# A nanobody against a Legionellales carrier domain-containing protein

The binder covers a mostly helical surface of the target, where exposed hydrophobic side chains lie among charged residues and a neighbouring loop. The target is a carrier domain-containing protein from Legionellales, possibly just one domain of it, and the binder is a nanobody (VHH).

Target sequence: MLILFTDLQALITEVIPTVDVATFDSSLTFTEAGMDSLDVFSFFMKVEAKYGFSIPEHDFGKMNTFQDVLNYSNSLLSMDVT

Starting nanobody: QVQLVESGGGLVQAGGSLRLSCTASGYTFSTSSMAWYRQAPGKERELVAAILRGGITEYADSVKGRFTISRDNTKNTVSLQMDSLKPEDTAVYYCNALRRSPSGLGPDEFWGQGTQVTVSS

The predicted pose of the binder on its target:
Amino acid sequence: MLILFTDLQALITEVIPTVDVATFDSSLTFTEAGMDSLDVFSFFMKVEAKYGFSIPEHDFGKMNTFQDVLNYSNSLLSMDVT
Amino acid sequence: QVQLVESGGGLVQAGGSLRLSCTASGYTFSTSSMAWYRQAPGKERELVAAILRGGITEYADSVKGRFTISRDNTKNTVSLQMDSLKPEDTAVYYCNALRRSPSGLGPDEFWGQGTQVTVSS
């Protein structure tokens, strides 16, 4: 299963409903999207919940853009092919 | 049937402490992230503290250093230790859970009934 940026847009809207996610590029940083630290945390909670993986603390601080989240999530899902 | 049941609310003087507890049933607790929200009269519900499946925590700025969220996967509980309470902390506190939907169509979200915390000056 491949996660696309359009799959993340719904989750972003839940966290910051006042933004127009259709204008976002996946290379956008969380800060450029207008997200504070609690917003980012809420977003990661929703990503974990939607896809059922757990983000360890070491990986949590390495993601700064929505593309980082896509890469991370797709890497995890592809590792469990069987 | 998923249920979240809060306890531990009450009346306390400013500077005092309370410990809220939320017991989950009807699903595998370790599969969810947990959070505490609060809603004061006339205000919107706000996120107070959250804890991920892996144990990472975050807090609203207004409670950092005073509140501590923790979870016990063996007892299916999430707790909020609230120290140095202020009248501004007066609110109904809600337990919240997010987990992967069995259908795969997005996260399932569950709420408790809420427990009243009142901090008198």

All structures and binding effects here are model predictions, and experiments might show something different. Residues are numbered sequentially along each chain, without an antibody numbering scheme. Every replacement is in the binder, and each variant is compared with the parent sequence, meaning the best design so far.

## L98E, R100Q and G106S

After L98E, R100Q and G106S in CDR3, how well does this binder bind?

Result: Probably less well than before. In the parent, L98 rests against target M45, R100 hydrogen-bonds to the backbone of target A49 and Y51, and G106 grazes target K50. The variant cannot be placed reliably. A charged glutamate beside the greasy M45 is one plausible cost.

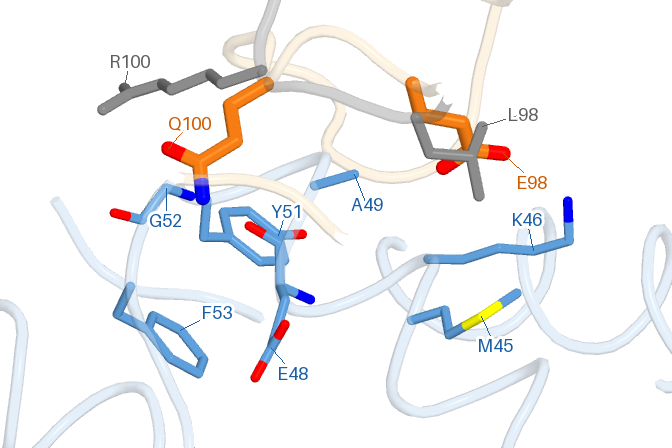
R100Q and L98E laid onto the parent's pose near target M45, A49 and Y51, with old side chains gray, new ones orange and target residues blue. The close-ups each come from a single predicted structure, whose polar contacts are dashed; some don't hold up in repeat predictions, and the text doesn't count them.

## E58I, G106S and P107V

Does the variant with E58I, G106S and P107V gain or lose affinity?

Result: It is predicted to lose affinity. The parent's E58, in CDR2, hydrogen-bonds to target S37 and leans on L38 and F41, while P107 meets target A49 and K50. Isoleucine cannot make that side-chain bond, which may matter, but the variant has no dependable pose to check.

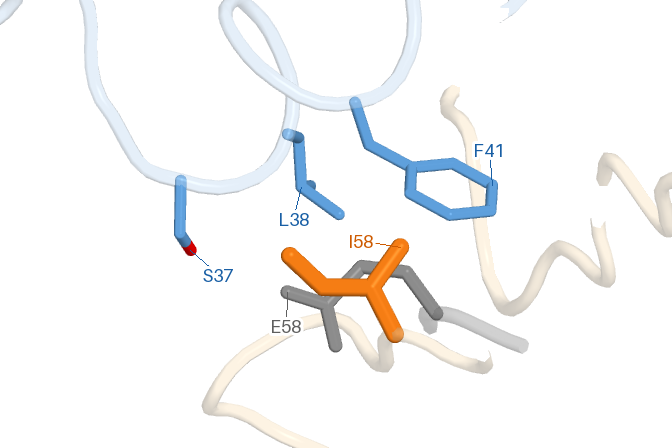
E58I with target S37, L38 and F41.

## I56V, L98G and R100Q

In which direction do I56V, L98G and R100Q shift affinity?

Result: Downward; affinity likely drops. The parent's I56, in CDR2, lies against target F41, E57 and F60. Valine shortens that side chain, and glycine removes the one that L98 offers target M45. Lost hydrophobic contact could explain the drop, though the variant's placement is uncertain.

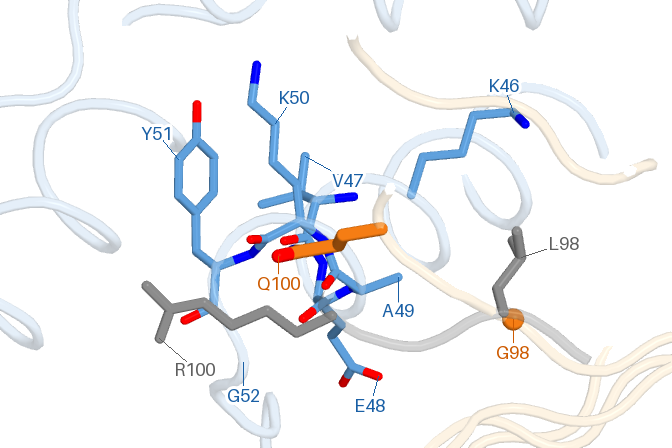
R100Q and L98G laid onto the parent's pose beside target K46 through G52.

## R100Q and P107I

Should R100Q with P107I be considered a gain-of-binding variant?

Result: Yes, the predicted gain is large, and this becomes the parent sequence. Binder Q100 keeps the backbone-to-backbone hydrogen bond with target A49 and bonds to the backbone of K50 in place of Y51. I107 retains proline's contacts with target A49 and K50 and adds K46, while the backbone of binder L105 gains a bond to K50.

Isoleucine plausibly suits the nonpolar stems of these lysines, and dropping arginine may ease repulsion from them. Neither replacement is tested alone.

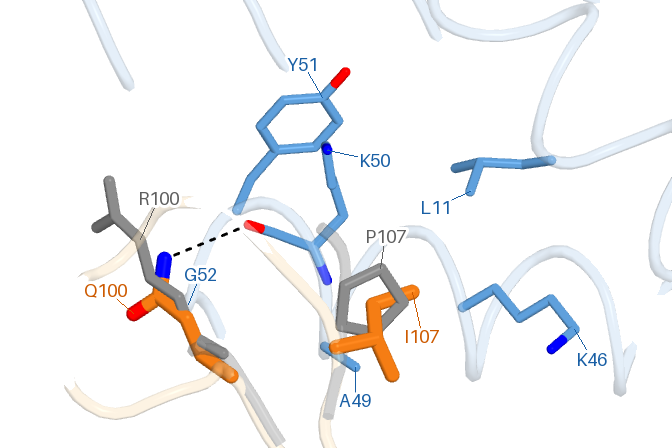
R100Q and P107I with target K46, A49, K50, Y51 and G52.

## I56R, R99G and L105E

Do I56R, R99G and L105E compromise binding relative to the parent sequence?

Result: Yes, severely in the model. No trustworthy pose emerges. Arginine brings charge to where binder I56 meets target F41 and F60, a likely mismatch despite the nearby E57. Glycine may also loosen CDR3, where R99 only brushes target A49 and the L105 backbone bonds to K50.

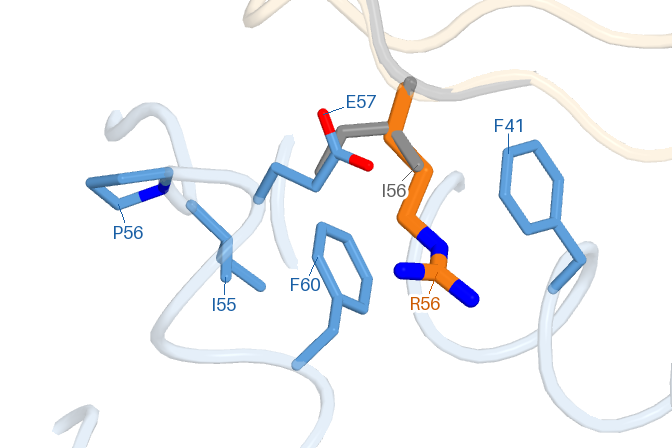
I56R with target F41, E57 and F60.

## R53W and I56Y

Is this binder improved by R53W and I56Y in CDR2?

Result: It appears not; predicted binding worsens. Binder W53 gives up arginine's hydrogen bond to the target G52 backbone, but lies along G52, F53 and S54 and bonds to S54. Y56 meets the same target residues as isoleucine. In CDR3, Q100 loses target G52 and L105 loses its bond to K50, so the bulky rings may shift the binder.

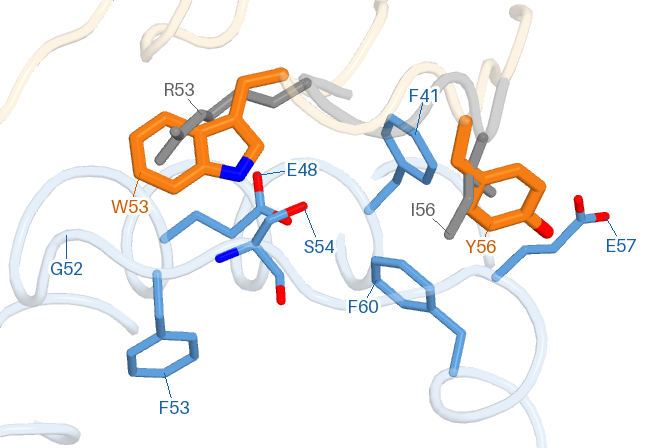
I56Y and R53W with target F41, G52, F53, S54, E57 and F60.

## L98F and R99K

With L98F and R99K, how well does this binder bind?

Result: Probably far less well than before. The variant finds no convincing position on the target. R99K preserves the charge of a residue that hardly reaches target A49, so suspicion falls on phenylalanine, which may be too bulky for the space L98 fills beside target M45.

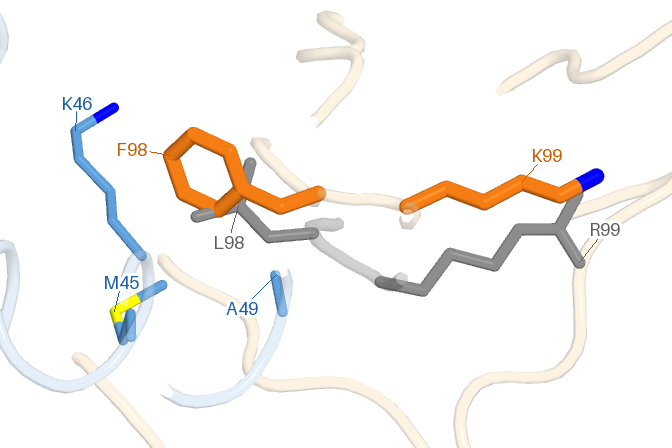
L98F and R99K with target M45, K46 and A49.

## L52Y, R53K and T57F

Do L52Y, R53K and T57F in CDR2 add or cost affinity?

Result: They cost a great deal of predicted affinity. The parent's L52 nestles among target F41, M45, E48 and F60, R53 bonds to the target G52 backbone, and T57 skims target F41. Tyrosine could overcrowd this hydrophobic centre, but the variant's pose is too uncertain to tell.

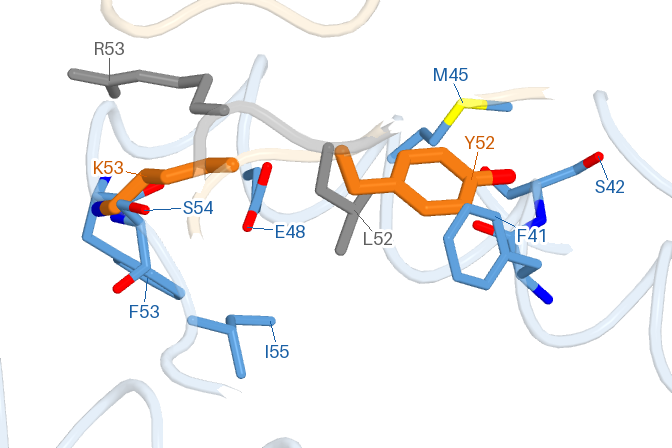
L52Y and R53K laid onto the parent's pose near target F41, M45, E48 and S54.

## A50N, Q100S and G104M

Which way do A50N, Q100S and G104M move affinity?

Result: Downward; affinity likely falls sharply. Binder A50, in CDR2, sits against target F41 and M45, a poor setting for a larger, polar asparagine. The other replacements alter Q100, which bonds to the target backbone, and G104, at the fringe of target K50. Without a reliable pose, the cause stays open.

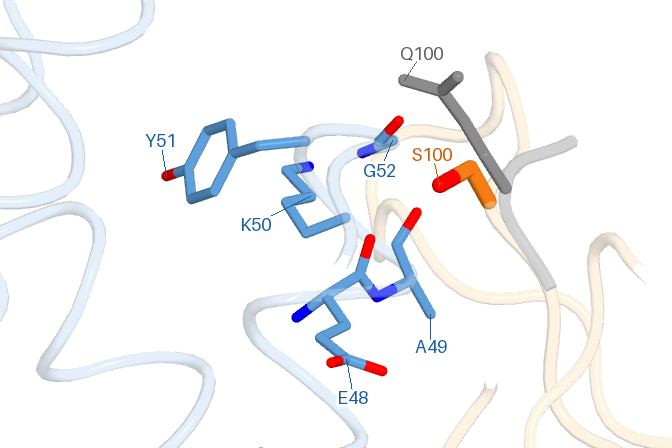
Q100S laid onto the parent's pose beside target E48 through G52.

## S33H, L52M and L98I

Do S33H, L52M and L98I count as a gain-of-binding variant?

Result: Yes, binding is predicted to improve, and all three enter the parent sequence. In CDR1, H33 keeps serine's contact with target M45 and adds a hydrogen bond to E48. Flexible M52 retains leucine's partners and also reaches target F44. I98 extends from target M45 to K46 and A49.

Binder R53 also gains a bond to target S54. Together these contacts seem to outweigh the loss of Q100's contact with target G52 and L105's bond to K50.

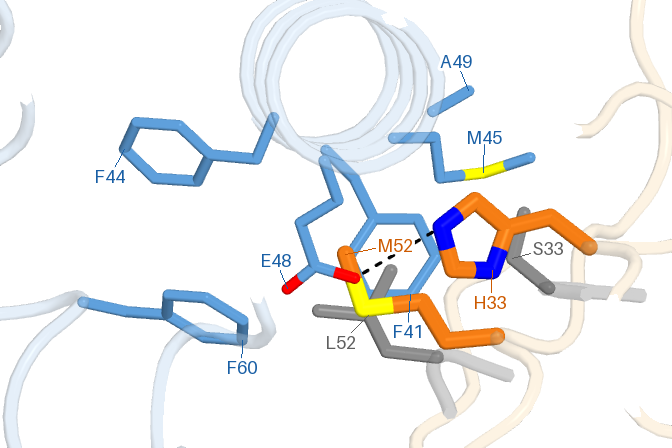
L52M and S33H with target F41, F44, M45, E48 and F60.

## A50P, R53M and E58A

Is binding compromised by A50P, R53M and E58A?

Result: Yes, it is expected to weaken. Binder P50 adds a contact with target L38, but M53 forfeits arginine's hydrogen bonds to the target F53 backbone and S54. A58 keeps target F41 while losing S37 and L38. Stripping polar residues from the rim probably costs more than proline adds.

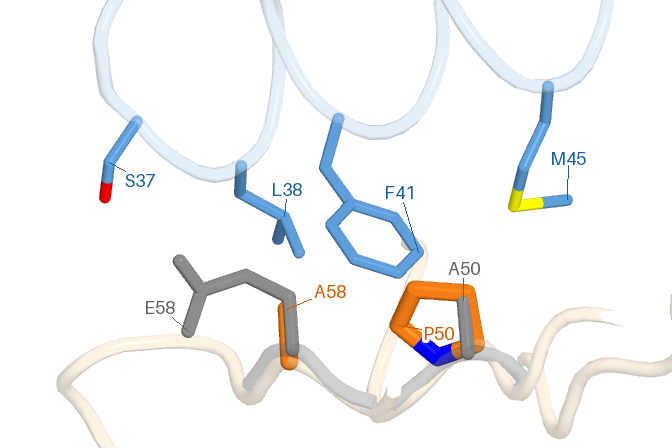
A50P and E58A with target S37, L38, F41 and M45.

## H33S and Q100R

Do H33S and Q100R improve this binder?

Result: It appears not; modelled binding worsens greatly. Both restore starting residues. Binder S33 still touches target M45 but loses the bond to E48. R100 reaches target Y51 and G52, yet the backbone pairing with A49 disappears. Either lost hydrogen bond could contribute.

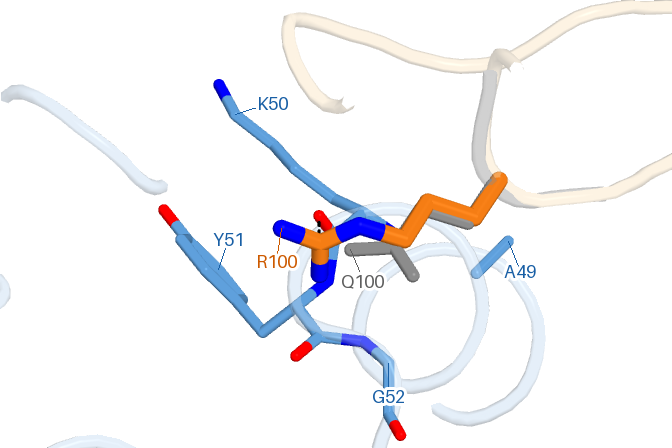
Q100R with target A49, K50, Y51 and G52.

## A50L and I98V

After A50L and I98V, how well does this binder bind?

Result: Probably much less well than before. Binder L50 picks up target L38 and S42 but loses M45, and binder M52 comes away from target F41. The shorter V98 keeps only target A49. The hydrophobic centre seems disrupted, and a new salt bridge from binder E109 to target K46 does not make up for it.

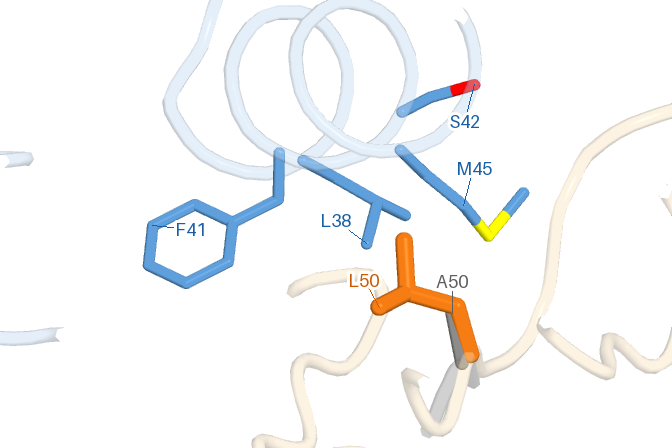
A50L with target L38, F41, S42 and M45.

## M52L, G54S and I56V

Does the variant with M52L, G54S and I56V gain or lose affinity?

Result: It is predicted to lose a great deal. Binder L52 holds target F41 and M45 but lets go of F44, E48 and F60, and V56 also misses F60. Binder position 54 makes no lasting contact either way. Binder E58 slips off target S37, while L105 finds target M1. Uncovering the target's aromatic rings is the likeliest cost.

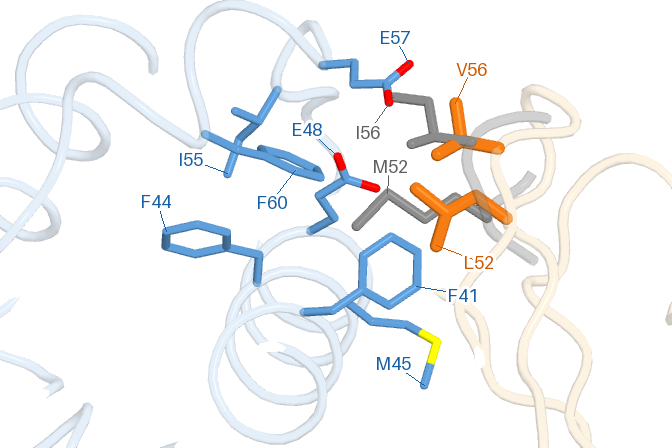
M52L and I56V with target F41, F44, M45, E48, E57 and F60.

## I56V, I98L and I107V

In which direction do I56V, I98L and I107V shift affinity?

Result: Downward; affinity likely drops. Binder V56 again falls short of target F60, L98 loses target M45 and only grazes K46 and A49, and V107 no longer reaches K46. Each replacement is conservative, but together they appear to loosen the fit.

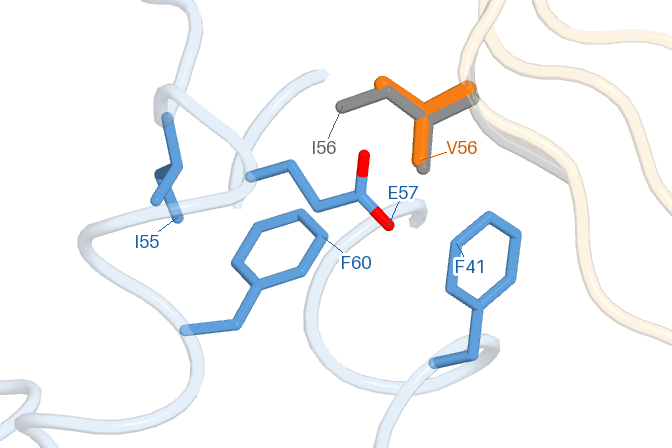
I56V with target F41, I55, E57 and F60.

## I56M, L105I and G106A

Should I56M, L105I and G106A be considered a gain-of-binding variant?

Result: Yes, it gains predicted binding, and all three are kept. Binder M56 preserves the contacts with target F41, E57 and F60. Where L105 has no stable partner, I105 settles against target M1, K50 and Y51, and A106 lightly touches target A49 and K50. The added hydrophobic contact at 105 is a plausible source of the gain, though it is not tested alone.

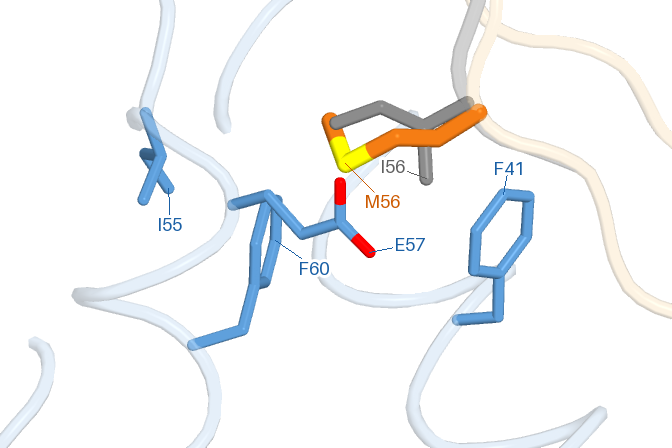
I56M with target F41, I55, E57 and F60.

## The final design

The best design overall carries S33H, L52M, I56M, L98I, R100Q, L105I, G106A and P107I. It is predicted to bind far better than the starting nanobody, with a confidently modelled interface.

Final sequence: QVQLVESGGGLVQAGGSLRLSCTASGYTFSTSHMAWYRQAPGKERELVAAIMRGGMTEYADSVKGRFTISRDNTKNTVSLQMDSLKPEDTAVYYCNAIRQSPSGIAIDEFWGQGTQVTVSS

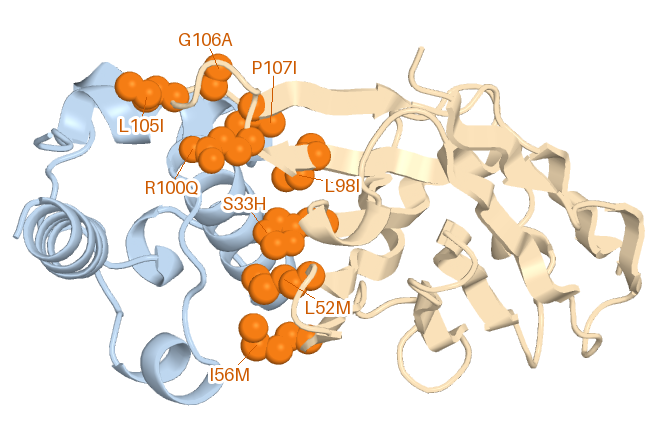
The final complex, with the target pale blue, the binder pale orange and side chains that differ from the start as orange spheres.

## What this target wants from a binder

The predictions favor close hydrophobic coverage of target F41, F44, M45 and F60. In the binder, that means a small alanine at 50, methionine at 52, and methionine or isoleucine at 56, with framework L47 against target L38. In CDR3, isoleucines at 98, 105 and 107 cover the target from M45 to Y51.

Around this centre, the predictions favor hydrogen-bonding partners: binder H33 for target E48, R53 for the loop at target F53 and S54, E58 for target S37, and Q100 for the backbone of target A49 and K50.

They disfavor enlarging binder position 50, placing charges or aromatic rings at 56 and 98, using tyrosine at 52, shortening 56, 98 or 107 to valine, and removing the polar rim. Every variant combines replacements, so these preferences for individual positions remain inferences.